Fitting a minibinder to an ArsR family regulator

A protein surface that mixes oily side chains with polar groups poses a chemical problem: a binder must cover the hydrophobic parts while compensating any polar group that it takes away from water. The site considered here, on an ArsR family transcriptional regulator, is such a mixture, formed mostly by helices. The binder is a helical miniprotein of 86 residues.

Target sequence: MQRHADEAVSVLKALGSSNRLMLVCQLLDGERAVGELAEALGLAQSVVSQHLSLLRRDGLVTGRRDGQSIYYAISDDRVHALMARLFELYCTDD

Starting binder sequence: SKLSKRTILIGFIFIIGVFVNPKNSKLVLPALKEFQEAIEKYGDDEEEIIKVLKSIIDKFEKNIDPSDENGQKMIKALYELLEKIQ

Computed backbone of the complex, before any changes:
Amino acid sequence: MQRHADEAVSVLKALGSSNRLMLVCQLLDGERAVGELAEALGLAQSVVSQHLSLLRRDGLVTGRRDGQSIYYAISDDRVHALMARLFELYCTDD
Amino acid sequence: SKLSKRTILIGFIFIIGVFVNPKNSKLVLPALKEFQEAIEKYGDDEEEIIKVLKSIIDKFEKNIDPSDENGQKMIKALYELLEKIQ
Repeated sequence: MQRHADEAVSVLKALGSSNRLMLVCQLLDGERAVGELAEALGLAQSVVSQHLSLLRRDGLVTGRRDGQSIYYAISDDRVHALMARLFELYCTDD
Repeated sequence: SKLSKRTILIGFIFIIGVFVNPKNSKLVLPALKEFQEAIEKYGDDEEEIIKVLKSIIDKFEKNIDPSDENGQKMIKALYELLEKIQ
């Protein structure tokens, strides 16, 4: 109940930053390393890491360490479903 | 057809975010900045925003590699956004 409202607020917070929204979009198809995200967006890894840290604190993504790399993924199915629904509304014919 | 400027901008950012990749980022990310600036400058002037979006789509059609599958999907999604505005 309260967790659902907090998740919705977190998605709206992400929509307030183009970099954070683009990062979440990049993760729709699966996890990615910080370096891959930085290259795709043309941003320094430190900038990407800062945005990912905010997204993690807001509950949109989770990180896992694998050797020298940190991989990020969308945190749960409801966050993924919300982002996929936004994609449908903005990016597909309906 | 009368989406707010913020809704249009969010849609544009979302499309870019889903489909941007290392092959197209040098072209695509400056266009994002251009569109953000256009939204700020023109506000609710839908005709001017449509002109800028059409210019960006034309630039992407001319310059995104036909083999860039995500880039081509981006172009298609931008045409669909344009249709929703009009």

Nothing here is measured in a laboratory; every structure and outcome is a computed prediction. Each variant is made from the best design so far, called the working design, and compared with it. Edits always refer to binder residues.

Is the I15->S variant predicted to be a better binder than the starting design?

Result: No, it is predicted to be poorer. I15, in the binder's first helix, rests against target C91. With serine, the binder cannot be placed on the target with confidence, plausibly because a small hydroxyl side chain is a poor substitute for hydrophobic bulk. I15 stays.

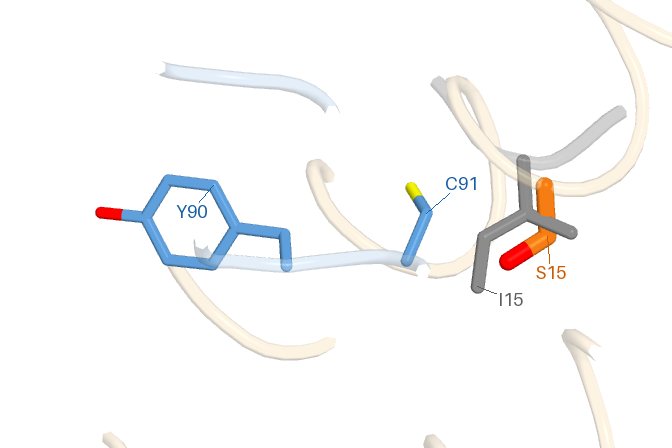
I15->S beside target Y90 and C91, with the old side chain in gray, the new one in orange and target residues in blue. Here and below, any dashes link polar atoms that lie close in one sampled model; the description keeps to bonds found in a majority of the models.

Does Q36->A improve predicted binding to the target?

Result: No, it makes predicted binding worse. Binder Q36, in the second helix, only grazes target S18, yet the alanine variant has no dependable bound structure. The polar amide may matter more than so light a contact suggests. The edit is dropped.

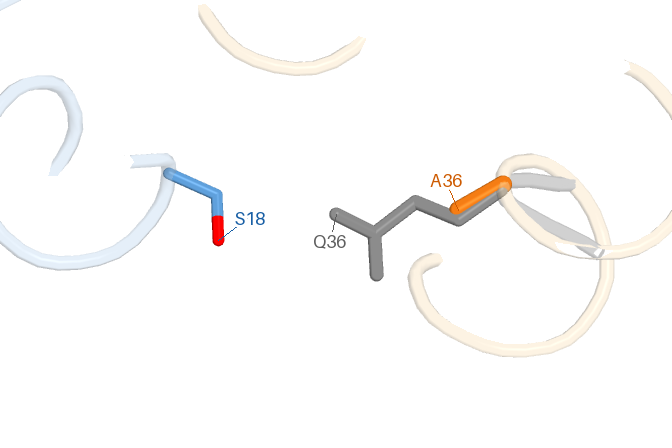
Q36->A near target S18, with the variant laid onto the earlier design's pose.

How does F19->I fare in the model: better binder, worse binder or equivalent?

Result: A worse binder, by prediction. Binder F19, in the first helix, sits at the edge of target F87, and isoleucine leaves the complex uncertain. A flat aromatic ring may fit here better than a branched chain, although the faint original contact does not establish this. F19 is retained.

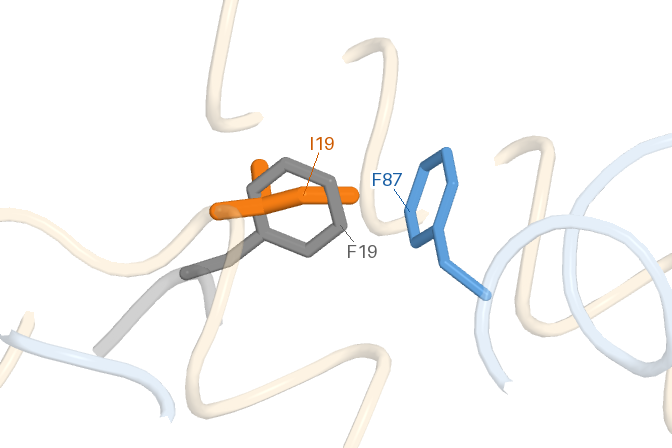
F19->I shown with target F87.

Does S25->I give better predicted affinity than the working design has?

Result: No, poorer predicted affinity, so serine remains. Binder S25, in the second helix, lies just within reach of target E39 and A40. The variant yields no reliable arrangement to inspect, but a larger, oily group could be awkward next to the target's carboxylate.

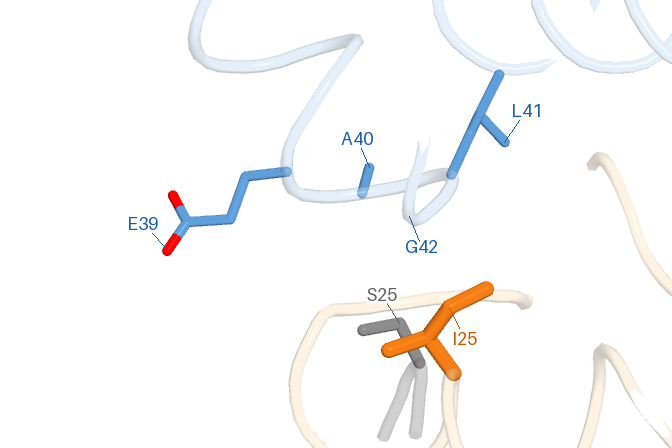
S25->I alongside target E39, A40, L41 and G42.

Is A77->Y harmful or helpful to the modelled complex?

Result: Neither; it is predicted to be roughly neutral. Binder A77, in the fourth helix, touches target C91. Tyrosine keeps that contact and extends to target T92, so the ring is accommodated, but reaching more surface brings no evident benefit. The working design keeps alanine.

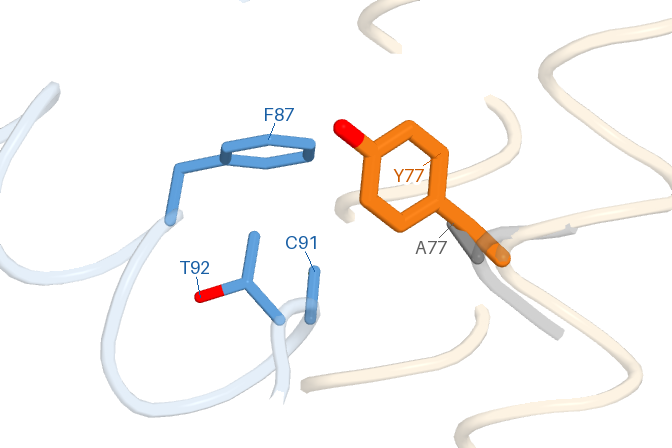
A77->Y with target F87, C91 and T92.

Is the Q36->I variant expected to bind better than the working design?

Result: No, it is expected to bind less well. The glutamine that skirts target S18 gives way to a hydrocarbon, and the binder's placement becomes doubtful. Since small alanine and bulky isoleucine both lose ground, missing polarity is a likelier cause than size. Q36 stays.

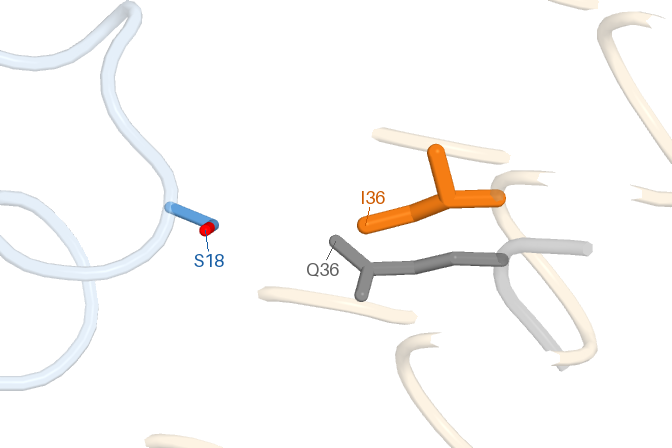
Q36->I next to target S18.

Does I13->H improve binding in the model?

Result: No, modelled binding gets worse. Binder I13, in the first helix, nestles against target S18 and L21. Histidine gives no trustworthy complex, perhaps because its polar ring matches the target leucine less well than an aliphatic chain does. Isoleucine is kept.

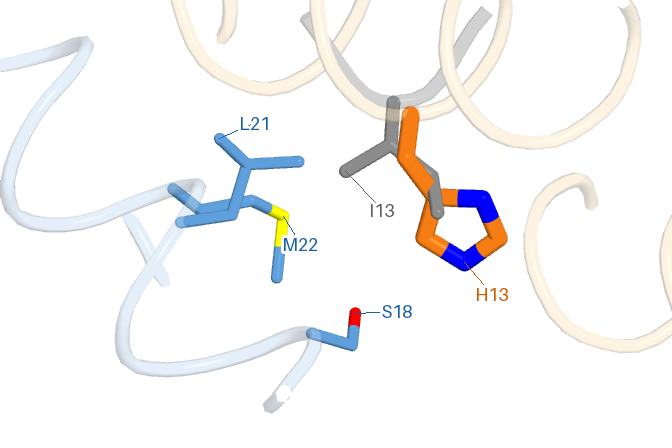
I13->H among target S18, L21 and M22.

Does G17->L make a better, worse or equivalent binder by prediction?

Result: A worse predicted binder. Binder G17, in the first helix, hydrogen bonds through its backbone to target Q26. With leucine, no convincing bound position emerges. Glycine probably lets the helix approach the target closely, where a large side chain would hold it away. The edit is set aside.

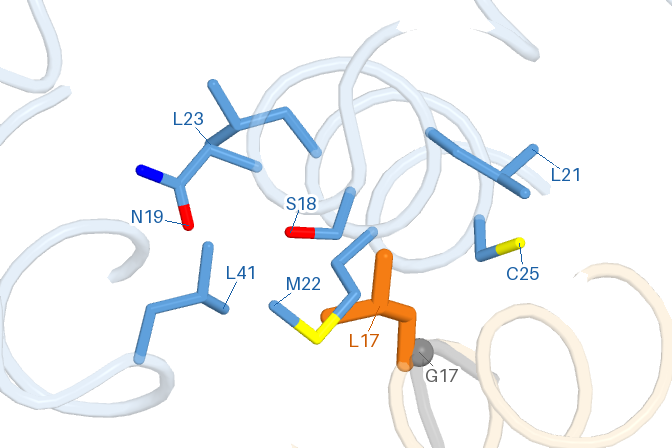
G17->L laid onto the earlier design's pose, with target residues including L21, M22 and C25.

Does F14->Y raise the computed affinity above that of the working design?

Result: No, computed affinity is about equal. Binder F14, in the first helix, lies among target C25, M83, L86, F87 and C91. Tyrosine keeps C25, M83 and L86 but loses the others, while binder I15 parts from target C91 and binder V18 from target F87. The contacts do not explain why these losses cost so little. F14 remains.

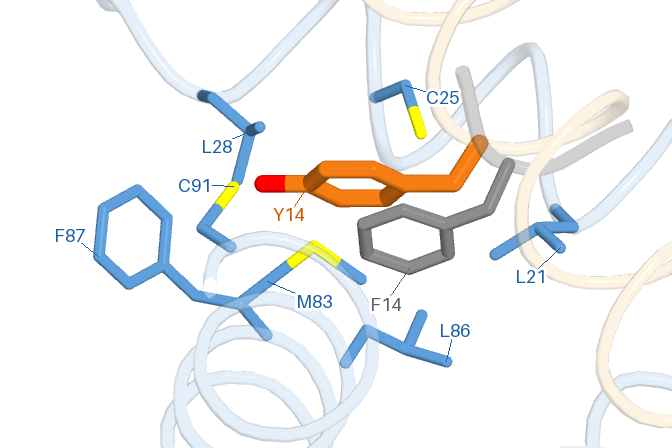
F14->Y with target residues including C25, M83, L86 and F87.

Is T7->E predicted to harm or help the complex?

Result: It is predicted to help. Binder position 7, in the first helix, only brushes target Y90, whether it holds threonine or glutamate, so the contacts offer no explanation. Glutamate generally suits helices better than threonine, which might contribute. E7 enters the working design.

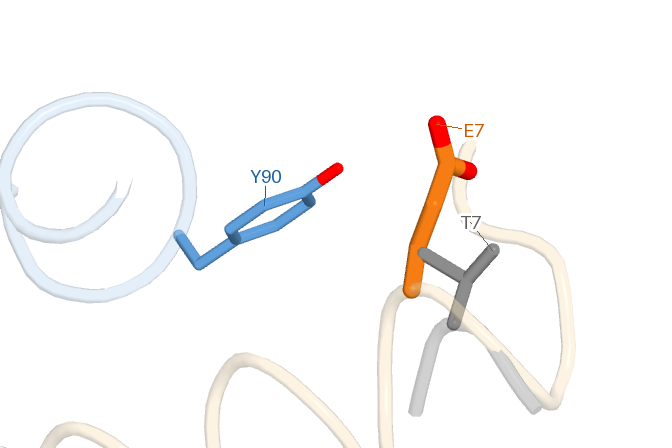
T7->E near target Y90.

Is the E80->K variant a better predicted binder than the working design?

Result: Yes, it is predicted to be far better. Binder E80, in the fourth helix, makes only glancing contact with target T92 and D93, whereas lysine hydrogen bonds to the backbone of T92. Reversing the charge probably also turns repulsion from the acidic D93 into attraction. K80 is carried forward.

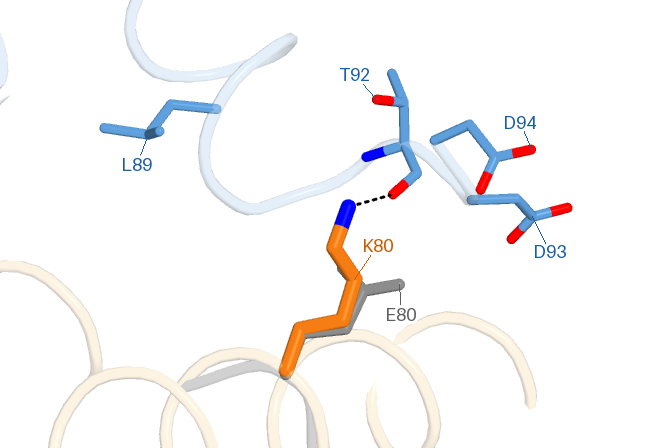
E80->K with target L89, T92, D93 and D94, the old binder laid onto the new pose.

With E7 and K80 in the binder, does F14->Y improve predicted binding?

Result: No, predicted binding worsens. Binder F14 now contacts target C25, M83, L86, F87, Y90 and C91. Tyrosine preserves all of these and adds a hydrogen bond to the backbone of target M83. That bond may not repay the cost of burying a hydroxyl in this more enclosed setting. The same edit is neutral in the starting design, so its effect depends on context. Phenylalanine stays.

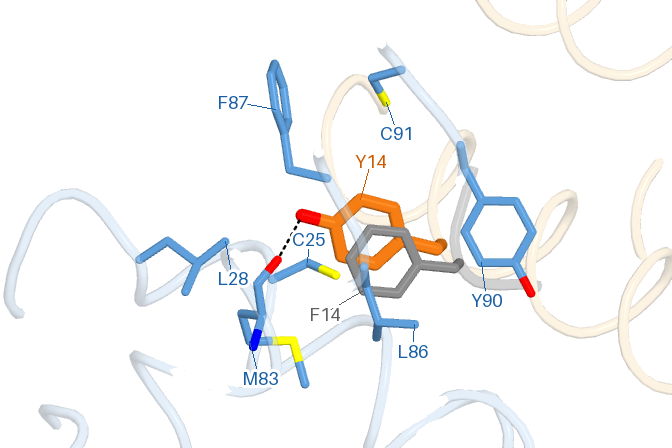
F14->Y amid target residues including M83, F87, Y90 and C91.

How is L29->N expected to fare: better binder, worse binder or equivalent?

Result: A better binder, in the model. Binder L29, in the second helix, leans on target M22 and L41. Asparagine exchanges that packing for a hydrogen bond to the backbone of L41, and binder V20 gains contact with target A40. The lesson appears to be that even a hydrophobic target residue can offer a useful polar partner through its backbone. N29 is adopted.

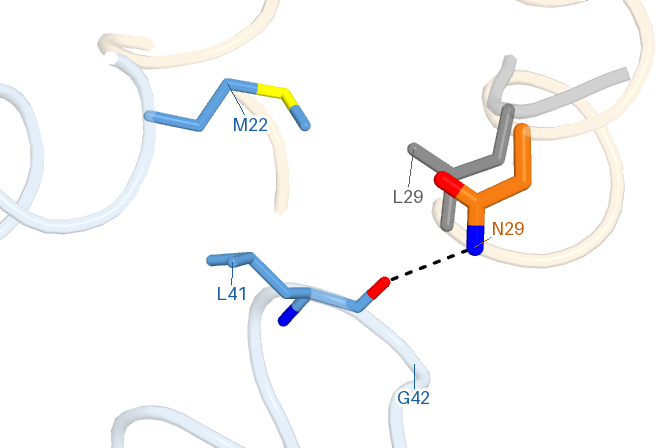
L29->N beside target M22, L41 and G42.

Do F14->M, G17->F and V18->F together give better predicted affinity than the working design has?

Result: No, far poorer predicted affinity. In the binder's first helix, F14 fills the hydrophobic patch around target M83 and L86, G17 bonds through its backbone to target Q26, and V18 meets target C25, F87 and C91. The variant cannot be docked with any assurance. Crowding by the new rings is plausible and would agree with G17->L, but no single edit can be blamed. None is kept.

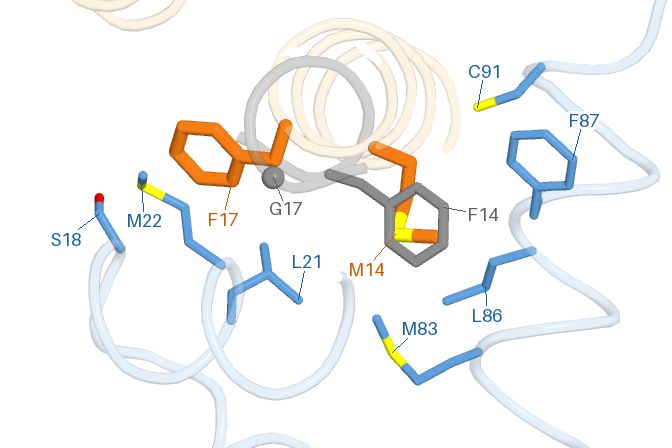
F14->M and G17->F with target residues including L21, M22, M83 and F87.

Are R6->E, F19->Y and Q36->E, taken together, harmful or helpful to the modelled complex?

Result: Helpful, by prediction. Binder R6, in the first helix, lies against target V9, which E6 scarcely reaches. Binder Y19 retains the contact F19 now has with target C91 and adds a hydrogen bond to its backbone. Binder E36 turns a marginal contact with target S18 into a hydrogen bond. The new bonds may account for the gain, but the edits' shares cannot be separated. All three are carried forward.

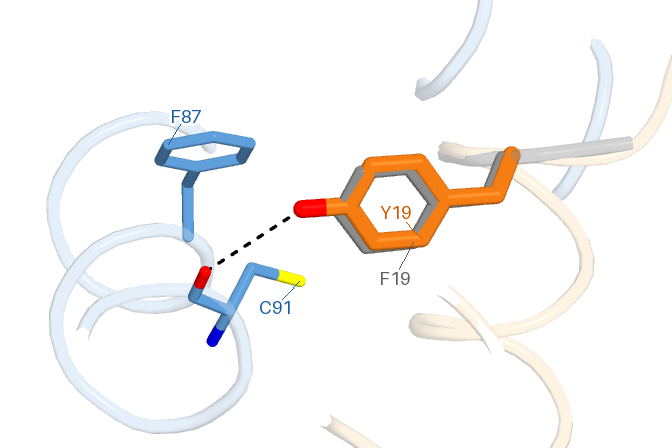
F19->Y next to target F87 and C91.

Is the E36->L variant predicted to bind better than the working design?

Result: No, it is a poorer predicted binder. Leucine cannot form glutamate's hydrogen bond to target S18 and merely skims that residue. Elsewhere, binder V20 loses contact with target L41, while binder K84 gains a hydrogen bond to the backbone of target L89. Along with the alanine and isoleucine variants, this suggests that position 36 needs a polar group. E36 stays.

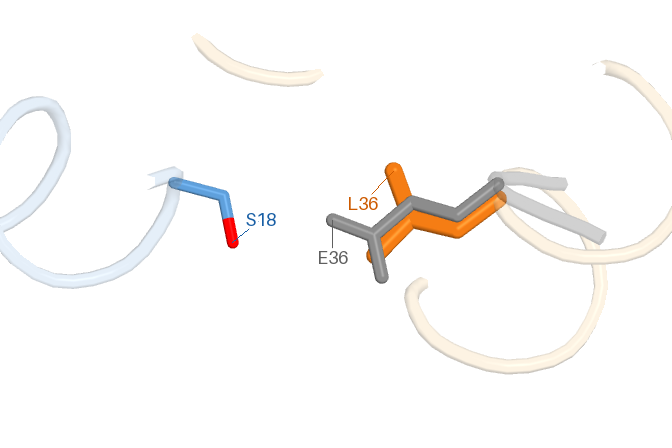
E36->L shown with target S18.

The best design overall carries R6->E, T7->E, F19->Y, L29->N, Q36->E and E80->K, and is predicted to bind far better than the starting design.

Final binder sequence: SKLSKEEILIGFIFIIGVYVNPKNSKLVNPALKEFEEAIEKYGDDEEEIIKVLKSIIDKFEKNIDPSDENGQKMIKALYKLLEKIQ

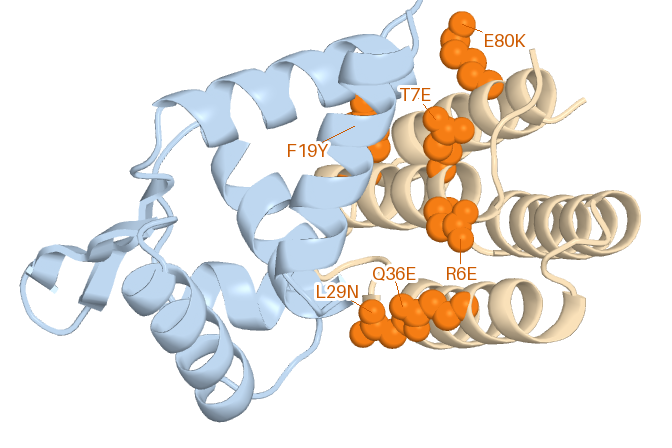
The whole final complex, with the target in pale blue, the binder in pale orange and side chains that differ from the start as orange spheres.

Against this target, the predictions favor a closely fitted hydrophobic face on the binder's first helix. Binder I13 meets target S18 and L21, while binder F14, I15 and V18 together cover the patch made by target C25, M83, L86, F87, Y90 and C91. Glycine is favored at binder position 17, where its backbone, like that of binder V20, bonds to target Q26.

Around that core, the predictions favor polar side chains with definite partners: asparagine at binder position 29 for the backbone of target L41, and a hydrogen bonding residue such as glutamate at 36 for target S18. An aromatic ring suits binder position 19, where tyrosine also bonds to the backbone of target C91, although its separate benefit is untested. Lysine at 80 gives the largest predicted gain of any single edit, and in the final model binder K76 and K80 both form salt bridges with target D93. Glutamate at 7 is favored too, despite lying near the like charge of target D6.

The predictions argue against serine at binder position 15, histidine at 13, bulk at 17, isoleucine at 19 or 25, and nonpolar side chains at 36. Tyrosine is at best neutral at 14 and adds no predicted benefit at 77.